# A nanobody against a ChsH2 OB-fold protein, swap by swap

The target was a ChsH2 C-terminal OB-fold domain-containing protein from Desulfotruncus arcticus, or possibly one domain of it. Its binding site combined strands bearing aromatic side chains with neighboring loops.

Target sequence: MNYLTCLKCEKCGKINMLPAIHCRNCGYGQLNEINFSEGALYSYTKIHVPPDGWNSTTPYIVGVIELEKGSLVSALYSGEKDALTVGNRVNLMLKDERLFFW

Starting nanobody sequence: QVQLVESGGGLVQAGGSLRLSCAASGRTSNINVMAWFRQAPGKEREFVAAVTVPGPTLYADSVKGRFTISRDNAKNTVFLQMNSLKPEDTAVYYCAADSGPLLGRKVSDYDYWGQGTQVTVSS

A model of the two together, with the target as the first chain:
Amino acid sequence: MNYLTCLKCEKCGKINMLPAIHCRNCGYGQLNEINFSEGALYSYTKIHVPPDGWNSTTPYIVGVIELEKGSLVSALYSGEKDALTVGNRVNLMLKDERLFFW
Amino acid sequence: QVQLVESGGGLVQAGGSLRLSCAASGRTSNINVMAWFRQAPGKEREFVAAVTVPGPTLYADSVKGRFTISRDNAKNTVFLQMNSLKPEDTAVYYCAADSGPLLGRKVSDYDYWGQGTQVTVSS
């Protein structure tokens, strides 16, 4: 299963991205693994690649996904065109060190 | 500079199954989305199914539950497993591909096309 593995602080509950030894929010040294395969779409932006010397036919979409309240990650959209709705639940998958959502 | 070649079409009785394959060659590292479309005589080319990696699969409502699209891990081959075939599934089936990351249902969403393979479902 290709879920996103993060580290949840045992003291403050903040989600930390790998790698981490201490919580980036409060400094506490006990972080527990937590996995995510979904989240809520918080926002998104289309990114266009300039055509100079490139063949680019489709813009990319980067989304900000809320894993838990106040914990956000960026991911690449790999779903159907024009199907994005802010606030909807989305799937998450880690593939080749890149995070995708749909 | 991508070439798509379909195979696996043929004649089958209603209720039967066929498996279509589409092999991509050339600059295949730029392909992110692959799809199947079909065109019956006298009709417009219509969407059947699409897949990306990673991401969802999409199906036309008329084929959901009967057809399954899948893709080789190497990303060079896409398949269409067609079960419970009906006479209305008779068409030329076309493989399509695009370099963008998004799944589309329209012919205009895809830059690369194969020559097609005939599927005939007899009653």
């Amino acid at each position: 299963m290709n879920y996103l593995t993060c580290l949840k602080c045992e003291k403050c509950g903040k989600i930390n991205m790998l790698p981490a030894i201490h919580c980036r929010n409060c400094g506490y040294g006990q972080l527990n693994e937590i996995n995510f395969s979904e989240g809520a779409l918080y926002s998104y932006t289309k990114i266009h690649v300039p055509p100079d010397g490139w063949n680019s036919t489709t813009p990319y979409i980067v989304g900000v996904i809320e894993l838990e309240k106040g914990s956000l990650v960026s991911a690449l959209y790999s779903g159907e065109k024009d199907a994005l709705t802010v606030g909807n639940r989305v799937n998450l998958m880690l593939k080749d060190e890149r995070l995708f959502f749909w | 500079q991508v070439q798509l070649v379909e195979s696996g079409g043929g004649l089958v009785q209603a209720g039967g199954s066929l498996r279509l394959s589409c092999a991509a060659s050339g600059r295949t590292s730029n392909i992110n989305v692959m799809a199947w479309f079909r065109q019956a005589p006298g009709k417009e080319r219509e969407f059947v199914a699409a897949v990306t990696v990673p991401g969802p699969t999409l199906y036309a409502d008329s084929v959901k539950g009967r057809f399954t699209i899948s893709r080789d891990n190497a990303k060079n081959t896409v398949f269409l497993q067609m079960n419970s075939l009906k006479p209305e599934d008779t068409a030329v089936y076309y493989c399509a591909a695009d370099s963008g990351p998004l799944l589309g249902r329209k012919v205009s969403d895809y830059d690369y096309w194969g020559q097609g393979t005939q599927v005939t479902v007899s009653s």

Numbering runs sequentially along each chain and follows no antibody scheme. All structures and effects described here were computed, and none was confirmed by experiment.

The starting binder used two of its binding loops. CDR2 lay against target Ser78, Met93, Lys95, Phe100 and Trp102, while CDR3 hydrogen-bonded to the backbone of target Gly79 and Lys81 and formed salt bridges with target Glu80 and Lys81. Each mutant was built from, and compared with, the best design so far, called the incumbent. All swaps were in the binder.

## The strand surface and its neighboring loops

The predicted effect of Pro54Ala with Ser99Thr on binding was neutral, so the starting design stayed. In CDR2, Pro54 had rested on target Met93, Lys95, Phe100 and Trp102, its backbone hydrogen-bonded to Ser78. Alanine kept only the Phe100 contact, and Thr99 in CDR3 merely grazed target Trp54 and Asn55. New hydrogen bonds from binder Thr52 and Val53 to target Ser78 and Lys95 may have offset the losses.

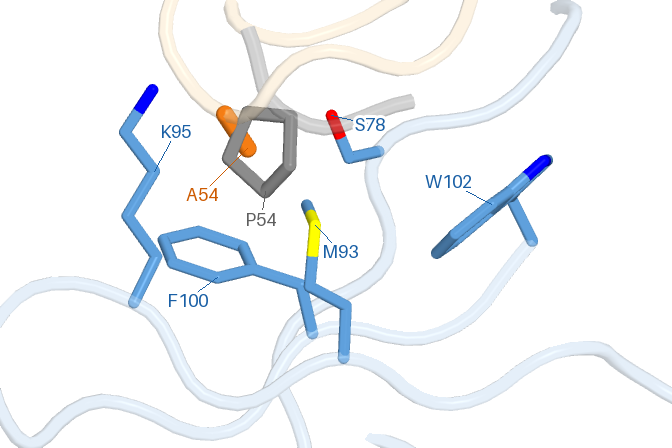
Pro54Ala is shown with the old side chain gray, the new one orange, and target Ser78, Met93, Lys95, Phe100 and Trp102 blue. Throughout, dashed lines are the polar contacts of just the one model drawn; the text counts only contacts that most of the models share.

The Leu103Phe form of the binder was predicted to grip the target less tightly and was set aside. Leu103 in CDR3 had lain against target Gly79 and made backbone hydrogen bonds with Gly79 and Lys81. The mutant could not be placed reliably, but such bonds need close alignment, which a bulky ring might disturb.

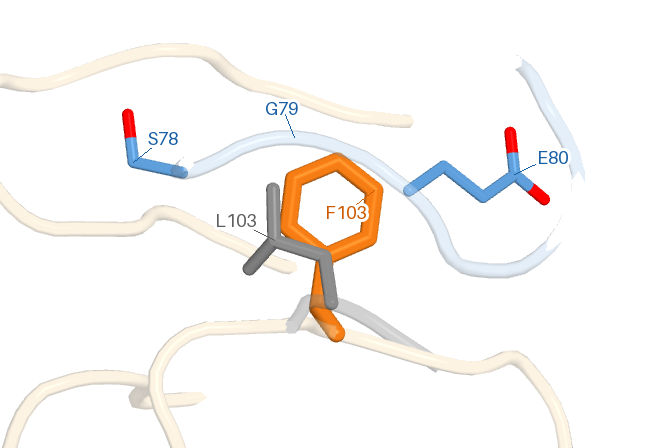
Leu103Phe is shown beside target Ser78, Gly79 and Glu80.

Following Asp111Tyr, the binder was expected to bind more tightly, and this mutant became the incumbent. The CDR3 aspartate had made no lasting contact, whereas tyrosine reached target Asn55 and Thr57. Binder Asn30 and Asp98 gained hydrogen bonds to target Gly53 and Ser56, while binder Pro101 and Asp109 lost packing against target Tyr60 and Lys81. The broad ring probably helped settle the nanobody against this target loop.

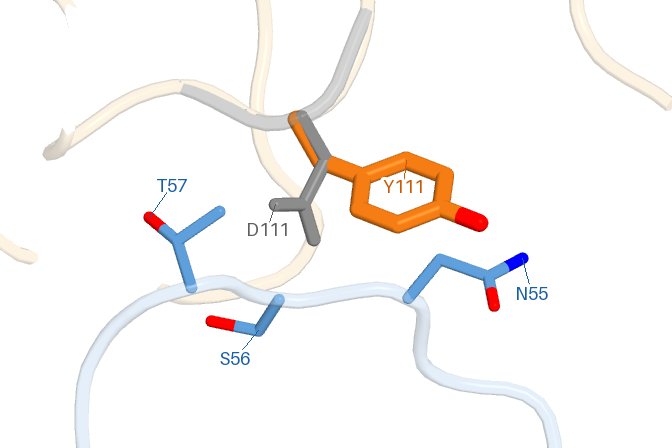
Asp111Tyr is shown near target Asn55, Ser56 and Thr57, with the old binder laid onto the new pose.

Together, Gly55Leu and Tyr112Arg severely compromised predicted affinity and were dropped. Gly55 in CDR2 had brushed target Ser78 and Trp102, and Tyr112 in CDR3 had packed against and hydrogen-bonded to target Asn55. No dependable pose emerged. Leucine may have strained a turn suited to glycine, or arginine may have replaced the ring poorly.

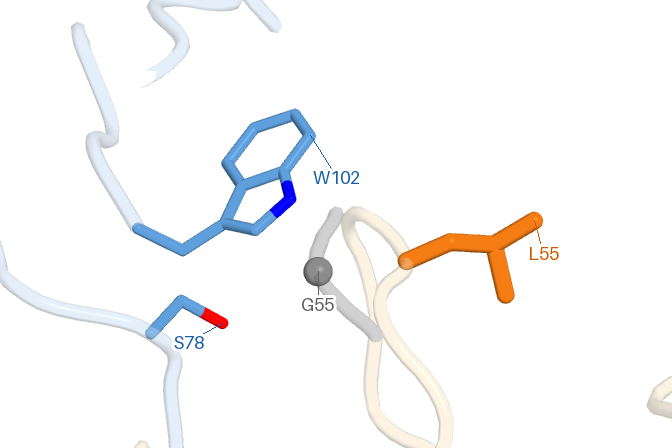
Gly55Leu is shown with target Ser78 and Trp102.

## The middle of CDR3 and the adjoining CDR2

Judged against the incumbent, the effect of Pro101Asp was a large reduction in predicted binding. This CDR3 proline had nestled against target Trp54, Leu76 and Ser78. The mutant's placement was uncertain, but burying a carboxylate among largely nonpolar neighbors would plausibly be costly, as would losing proline's rigidity.

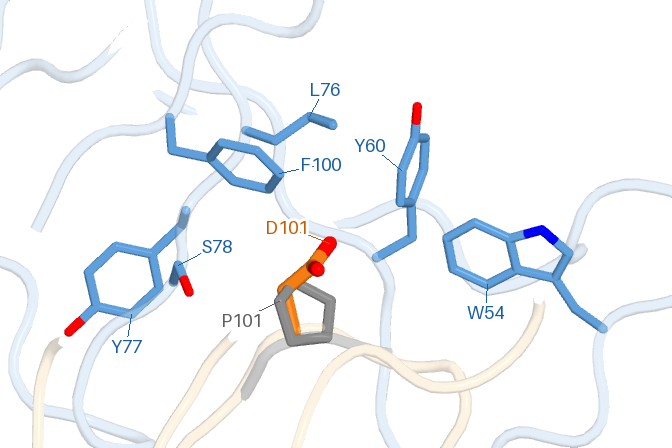
Pro101Asp is shown among target Trp54, Tyr60, Leu76, Tyr77, Ser78 and Phe100.

The mutant carrying Pro56Leu and Ser99Gly was modelled as gripping far less tightly and was discarded. Binder Pro56 had touched target Gly79 and Trp102, while binder Ser99 had lain along target Trp54 and Asn55, hydrogen-bonding to the latter's backbone. Both swaps could loosen their loops, but they came together and yielded no trustworthy pose, so neither could be singled out.

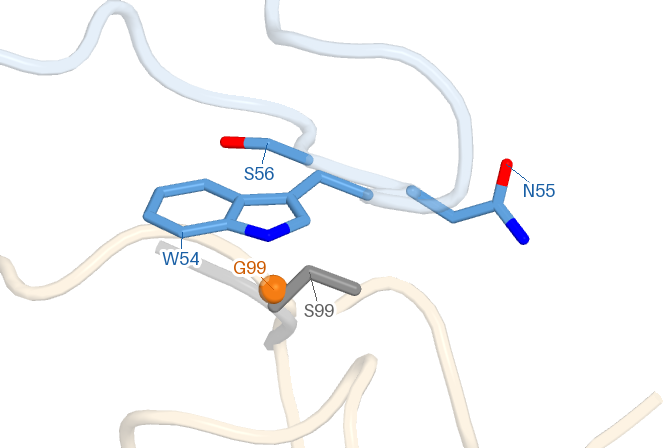
Ser99Gly is shown beside target Trp54, Asn55 and Ser56.

Following Leu58Ile, the binder was expected to bind about as tightly as the incumbent, which stayed. Either isomer at this CDR2 position leaned on target Glu80, although binder Leu102 lost a contact with target Ile61. The position seemed to tolerate a change in branching at constant size.

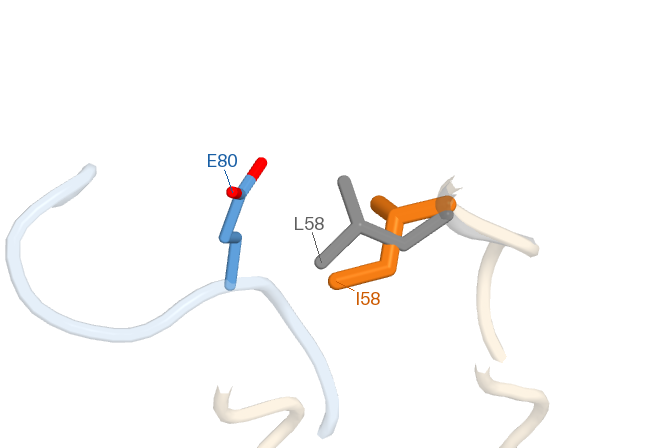
Leu58Ile is shown next to target Glu80.

The pair Pro54Thr and Gly100Pro boosted predicted affinity, and both swaps entered the incumbent. Binder Thr54 retained packing against target Met93, Phe100 and Trp102, gave up Lys95, and both touched and hydrogen-bonded to Ser78. Its methyl and hydroxyl groups plausibly suited this mixed surface. In CDR3, Gly100 had only skimmed target Trp54 and Ser56, whereas proline sat against both and reached Thr58 and Tyr60, perhaps also stiffening the loop. Binder Asn30 and Val53 gained packing, while binder Asp98 and Ser99 lost hydrogen bonds to the target backbone. Neither swap was tested alone, so the credit belonged to the pair.

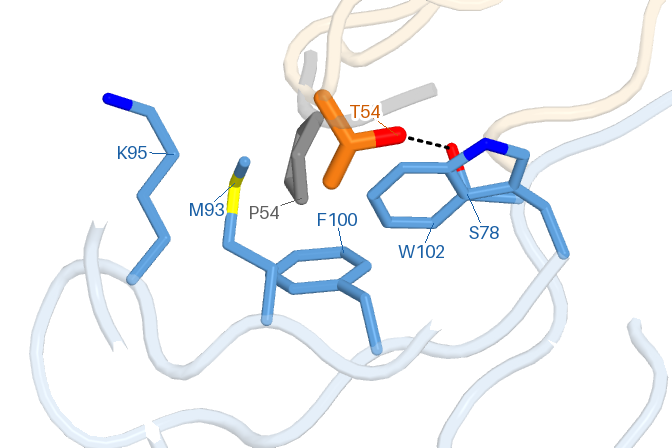
Pro54Thr is shown with target Ser78, Met93, Lys95, Phe100 and Trp102.

The effect of Thr52Arg on computed binding was a steep reduction, leaving the incumbent in place. Thr52 in CDR2 had hydrogen-bonded to target Ser78. No reliable pose was found for the mutant, but the long, charged arginine probably could not fit where a short hydroxyl side chain had served.

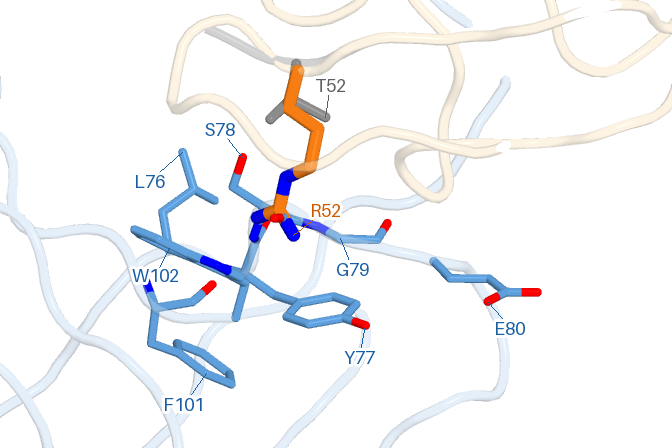
Thr52Arg is shown laid onto the earlier design's pose, near target residues including Leu76, Ser78, Glu80 and Trp102.

The Pro101Val form was predicted to hold the target far less tightly and was rejected. Binder Pro101 by then rested on target Leu76, Ser78 and Phe100 and shared a backbone hydrogen bond with Gly79. Valine is also small and nonpolar, yet gave no convincing pose, suggesting that proline's shape or backbone constraint mattered beyond hydrophobicity.

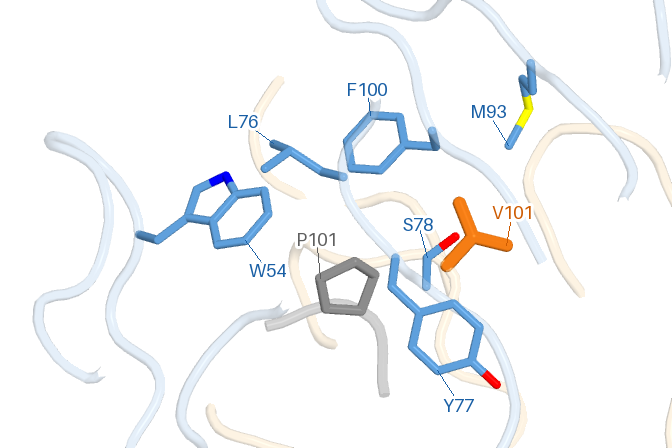
Pro101Val is shown among target Trp54, Leu76, Tyr77, Ser78, Met93 and Phe100.

After Pro101Arg and Ser108Thr, the binder was expected to bind much less tightly, and neither swap was kept. Arginine still touched target Ser78 and Phe100, but lost Leu76 and the Gly79 bond and brought its positive charge near target Arg98. Binder position 108 lost only a faint contact with target Thr58. A regained salt bridge from binder Arg105 to target Glu80 did not compensate. Given the other Pro101 mutants, arginine was the likelier cause, though it was not isolated.

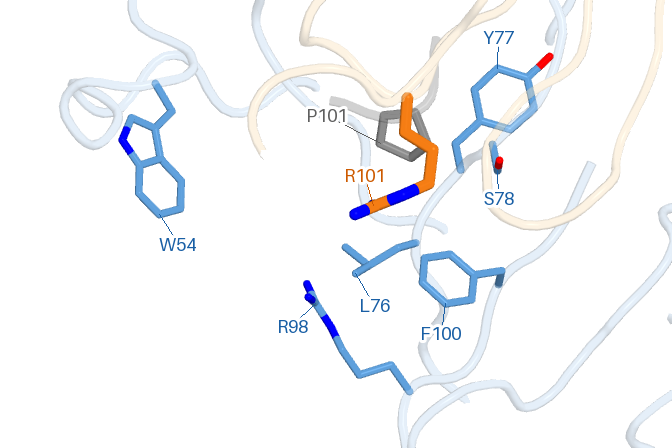
Pro101Arg is shown with target Trp54, Leu76, Tyr77, Ser78, Arg98 and Phe100.

## CDR3 along target Tyr77 to Lys81

The Leu102Tyr swap sharply compromised predicted affinity and was not retained. Leucine had lain against target Tyr77 and Lys81. Tyrosine kept these, added Thr58, Pro59, Ile61 and Ser78, and hydrogen-bonded to the Pro59 backbone. However, binder Pro101 lost its backbone bond to target Gly79, so the larger ring may have gained its contacts by displacing CDR3.

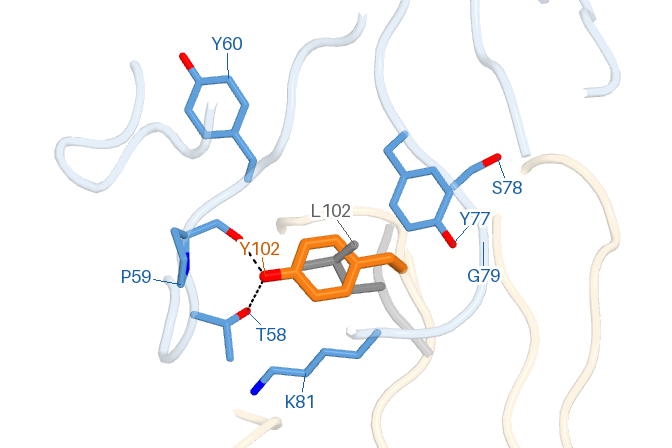
Leu102Tyr is shown among target residues including Thr58, Pro59, Tyr77, Ser78 and Lys81.

The joint effect of Arg105Leu and Asp109Phe was a large fall in modelled binding, and the incumbent stood. Binder Arg105 had been only lightly in touch with target Glu80, but binder Asp109 had formed a salt bridge with target Lys81. The mutant had no credible pose, though nonpolar side chains would be poor partners for this charged patch.

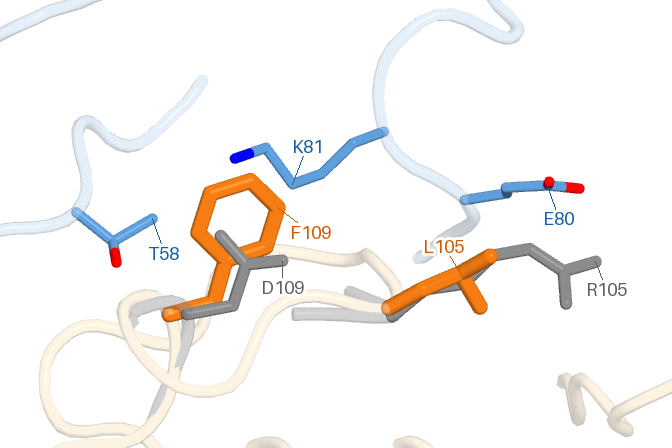
Arg105Leu and Asp109Phe are shown laid onto the earlier design's pose, near target Thr58, Glu80 and Lys81.

The form bearing Leu103Glu and Tyr111Gln was predicted to grip far more weakly and was dropped. Binder Leu103 had packed against target Gly79 and Glu80, and binder Tyr111 against target Asn55 and Ser56. Glutamate may have been repelled by target Glu80, and glutamine removed a ring that had helped earlier, but the uncertain pose could confirm neither explanation.

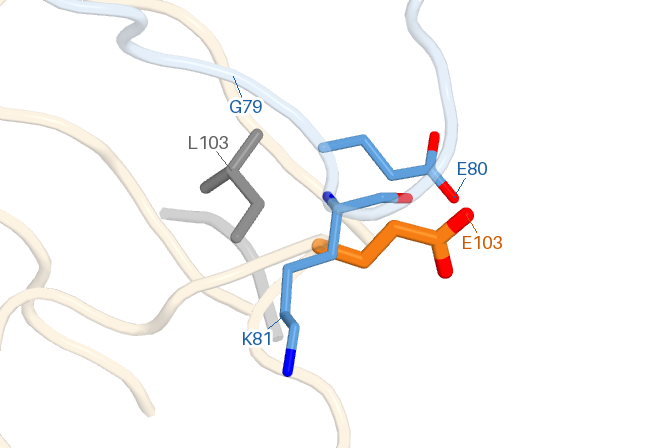
Leu103Glu is shown laid onto the earlier design's pose, beside target Gly79, Glu80 and Lys81.

Following Leu102Phe, the binder was expected to bind far less tightly, so leucine stayed. The ring kept target Tyr77, left Lys81 and spread across Thr58 through Ile61. As with tyrosine, the bond between binder Pro101 and target Gly79 disappeared, which pointed to aromatic bulk, more than tyrosine's hydroxyl, as the problem.

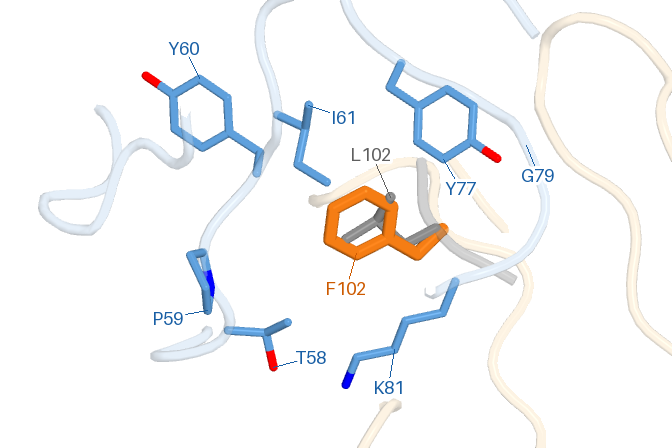
Leu102Phe is shown among target residues including Thr58, Pro59, Tyr60, Ile61 and Tyr77.

The Leu103Phe swap, tried again on this later incumbent, greatly compromised predicted affinity and was set aside. Phenylalanine preserved the packing against target Gly79 and Glu80 and the backbone bond to Gly79, but lost the backbone bond to Lys81. This supported the idea that a ring here disturbed the alignment of the backbones.

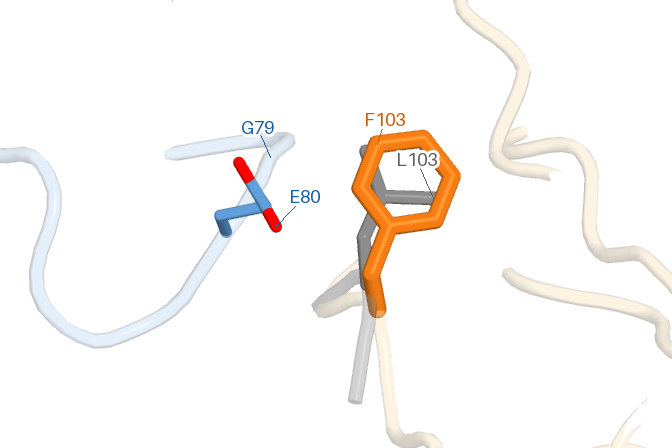
Leu103Phe is shown against target Gly79 and Glu80.

## CDR1 beside target Trp54

The effect of Asn32Leu on predicted binding was an improvement, and the mutant became the incumbent. The CDR1 asparagine had made only glancing contact with target Trp54 and Arg98, whereas leucine settled against Trp54. A nonpolar side chain probably suited the indole ring better than an amide did.

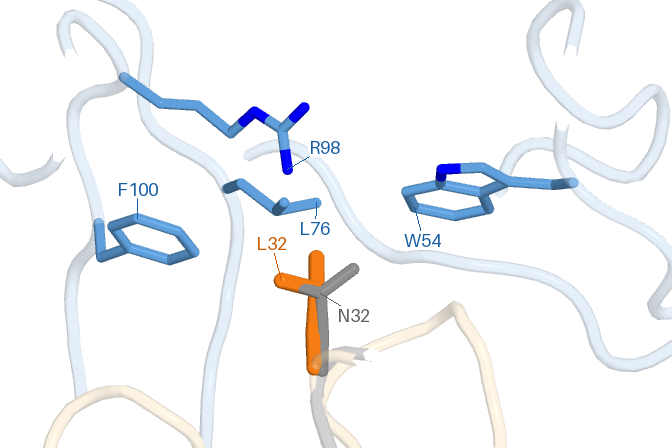
Asn32Leu is shown with target Trp54, Leu76, Arg98 and Phe100.

## The whole interface

The best design overall carried Asn32Leu, Pro54Thr, Gly100Pro and Asp111Tyr. It was predicted to bind far better than the starting nanobody, and its interface was modelled with confidence.

Final sequence: QVQLVESGGGLVQAGGSLRLSCAASGRTSNILVMAWFRQAPGKEREFVAAVTVTGPTLYADSVKGRFTISRDNAKNTVFLQMNSLKPEDTAVYYCAADSPPLLGRKVSDYYYWGQGTQVTVSS

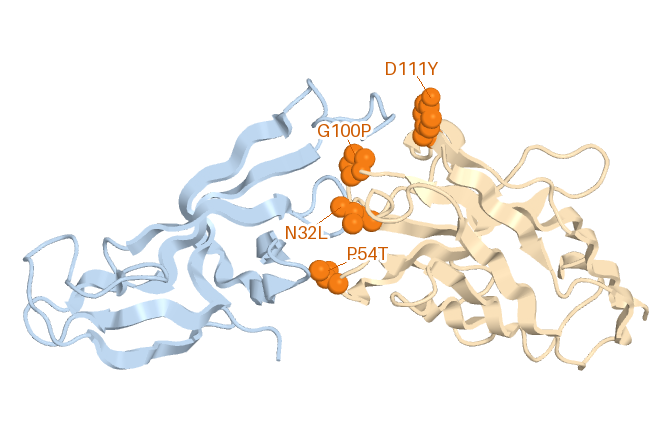
The final complex is shown with the target pale blue, the binder pale orange, and the side chains that differ from the start as orange spheres.

The predictions favored a binder that kept its backbone paired with target Gly79 while covering the target loop from Gly53 to Ser56. The pairing was best served by proline at binder position 101 and leucines at 102 and 103. The loop was covered by a nonpolar leucine at binder position 32, an aromatic tyrosine at 111 and a proline at 100, supported by hydrogen bonds from binder Asn30, Asp98 and Tyr112. In CDR2, compact threonines were favored at 52 and 54, although the gains at 54 and 100 were seen only together. An acidic side chain at binder position 109 complemented target Lys81.

The predictions disfavored charge or valine at binder position 101, aromatic rings at 102, phenylalanine at 103 and arginine at 52. Paired swaps also cautioned, less specifically, against disturbing binder Gly55, Pro56, Ser99, Arg105, Asp109 or Tyr112. Added packing was favored where a side chain had scarcely reached the target, and disfavored where it cost the backbone bond between binder Pro101 and target Gly79.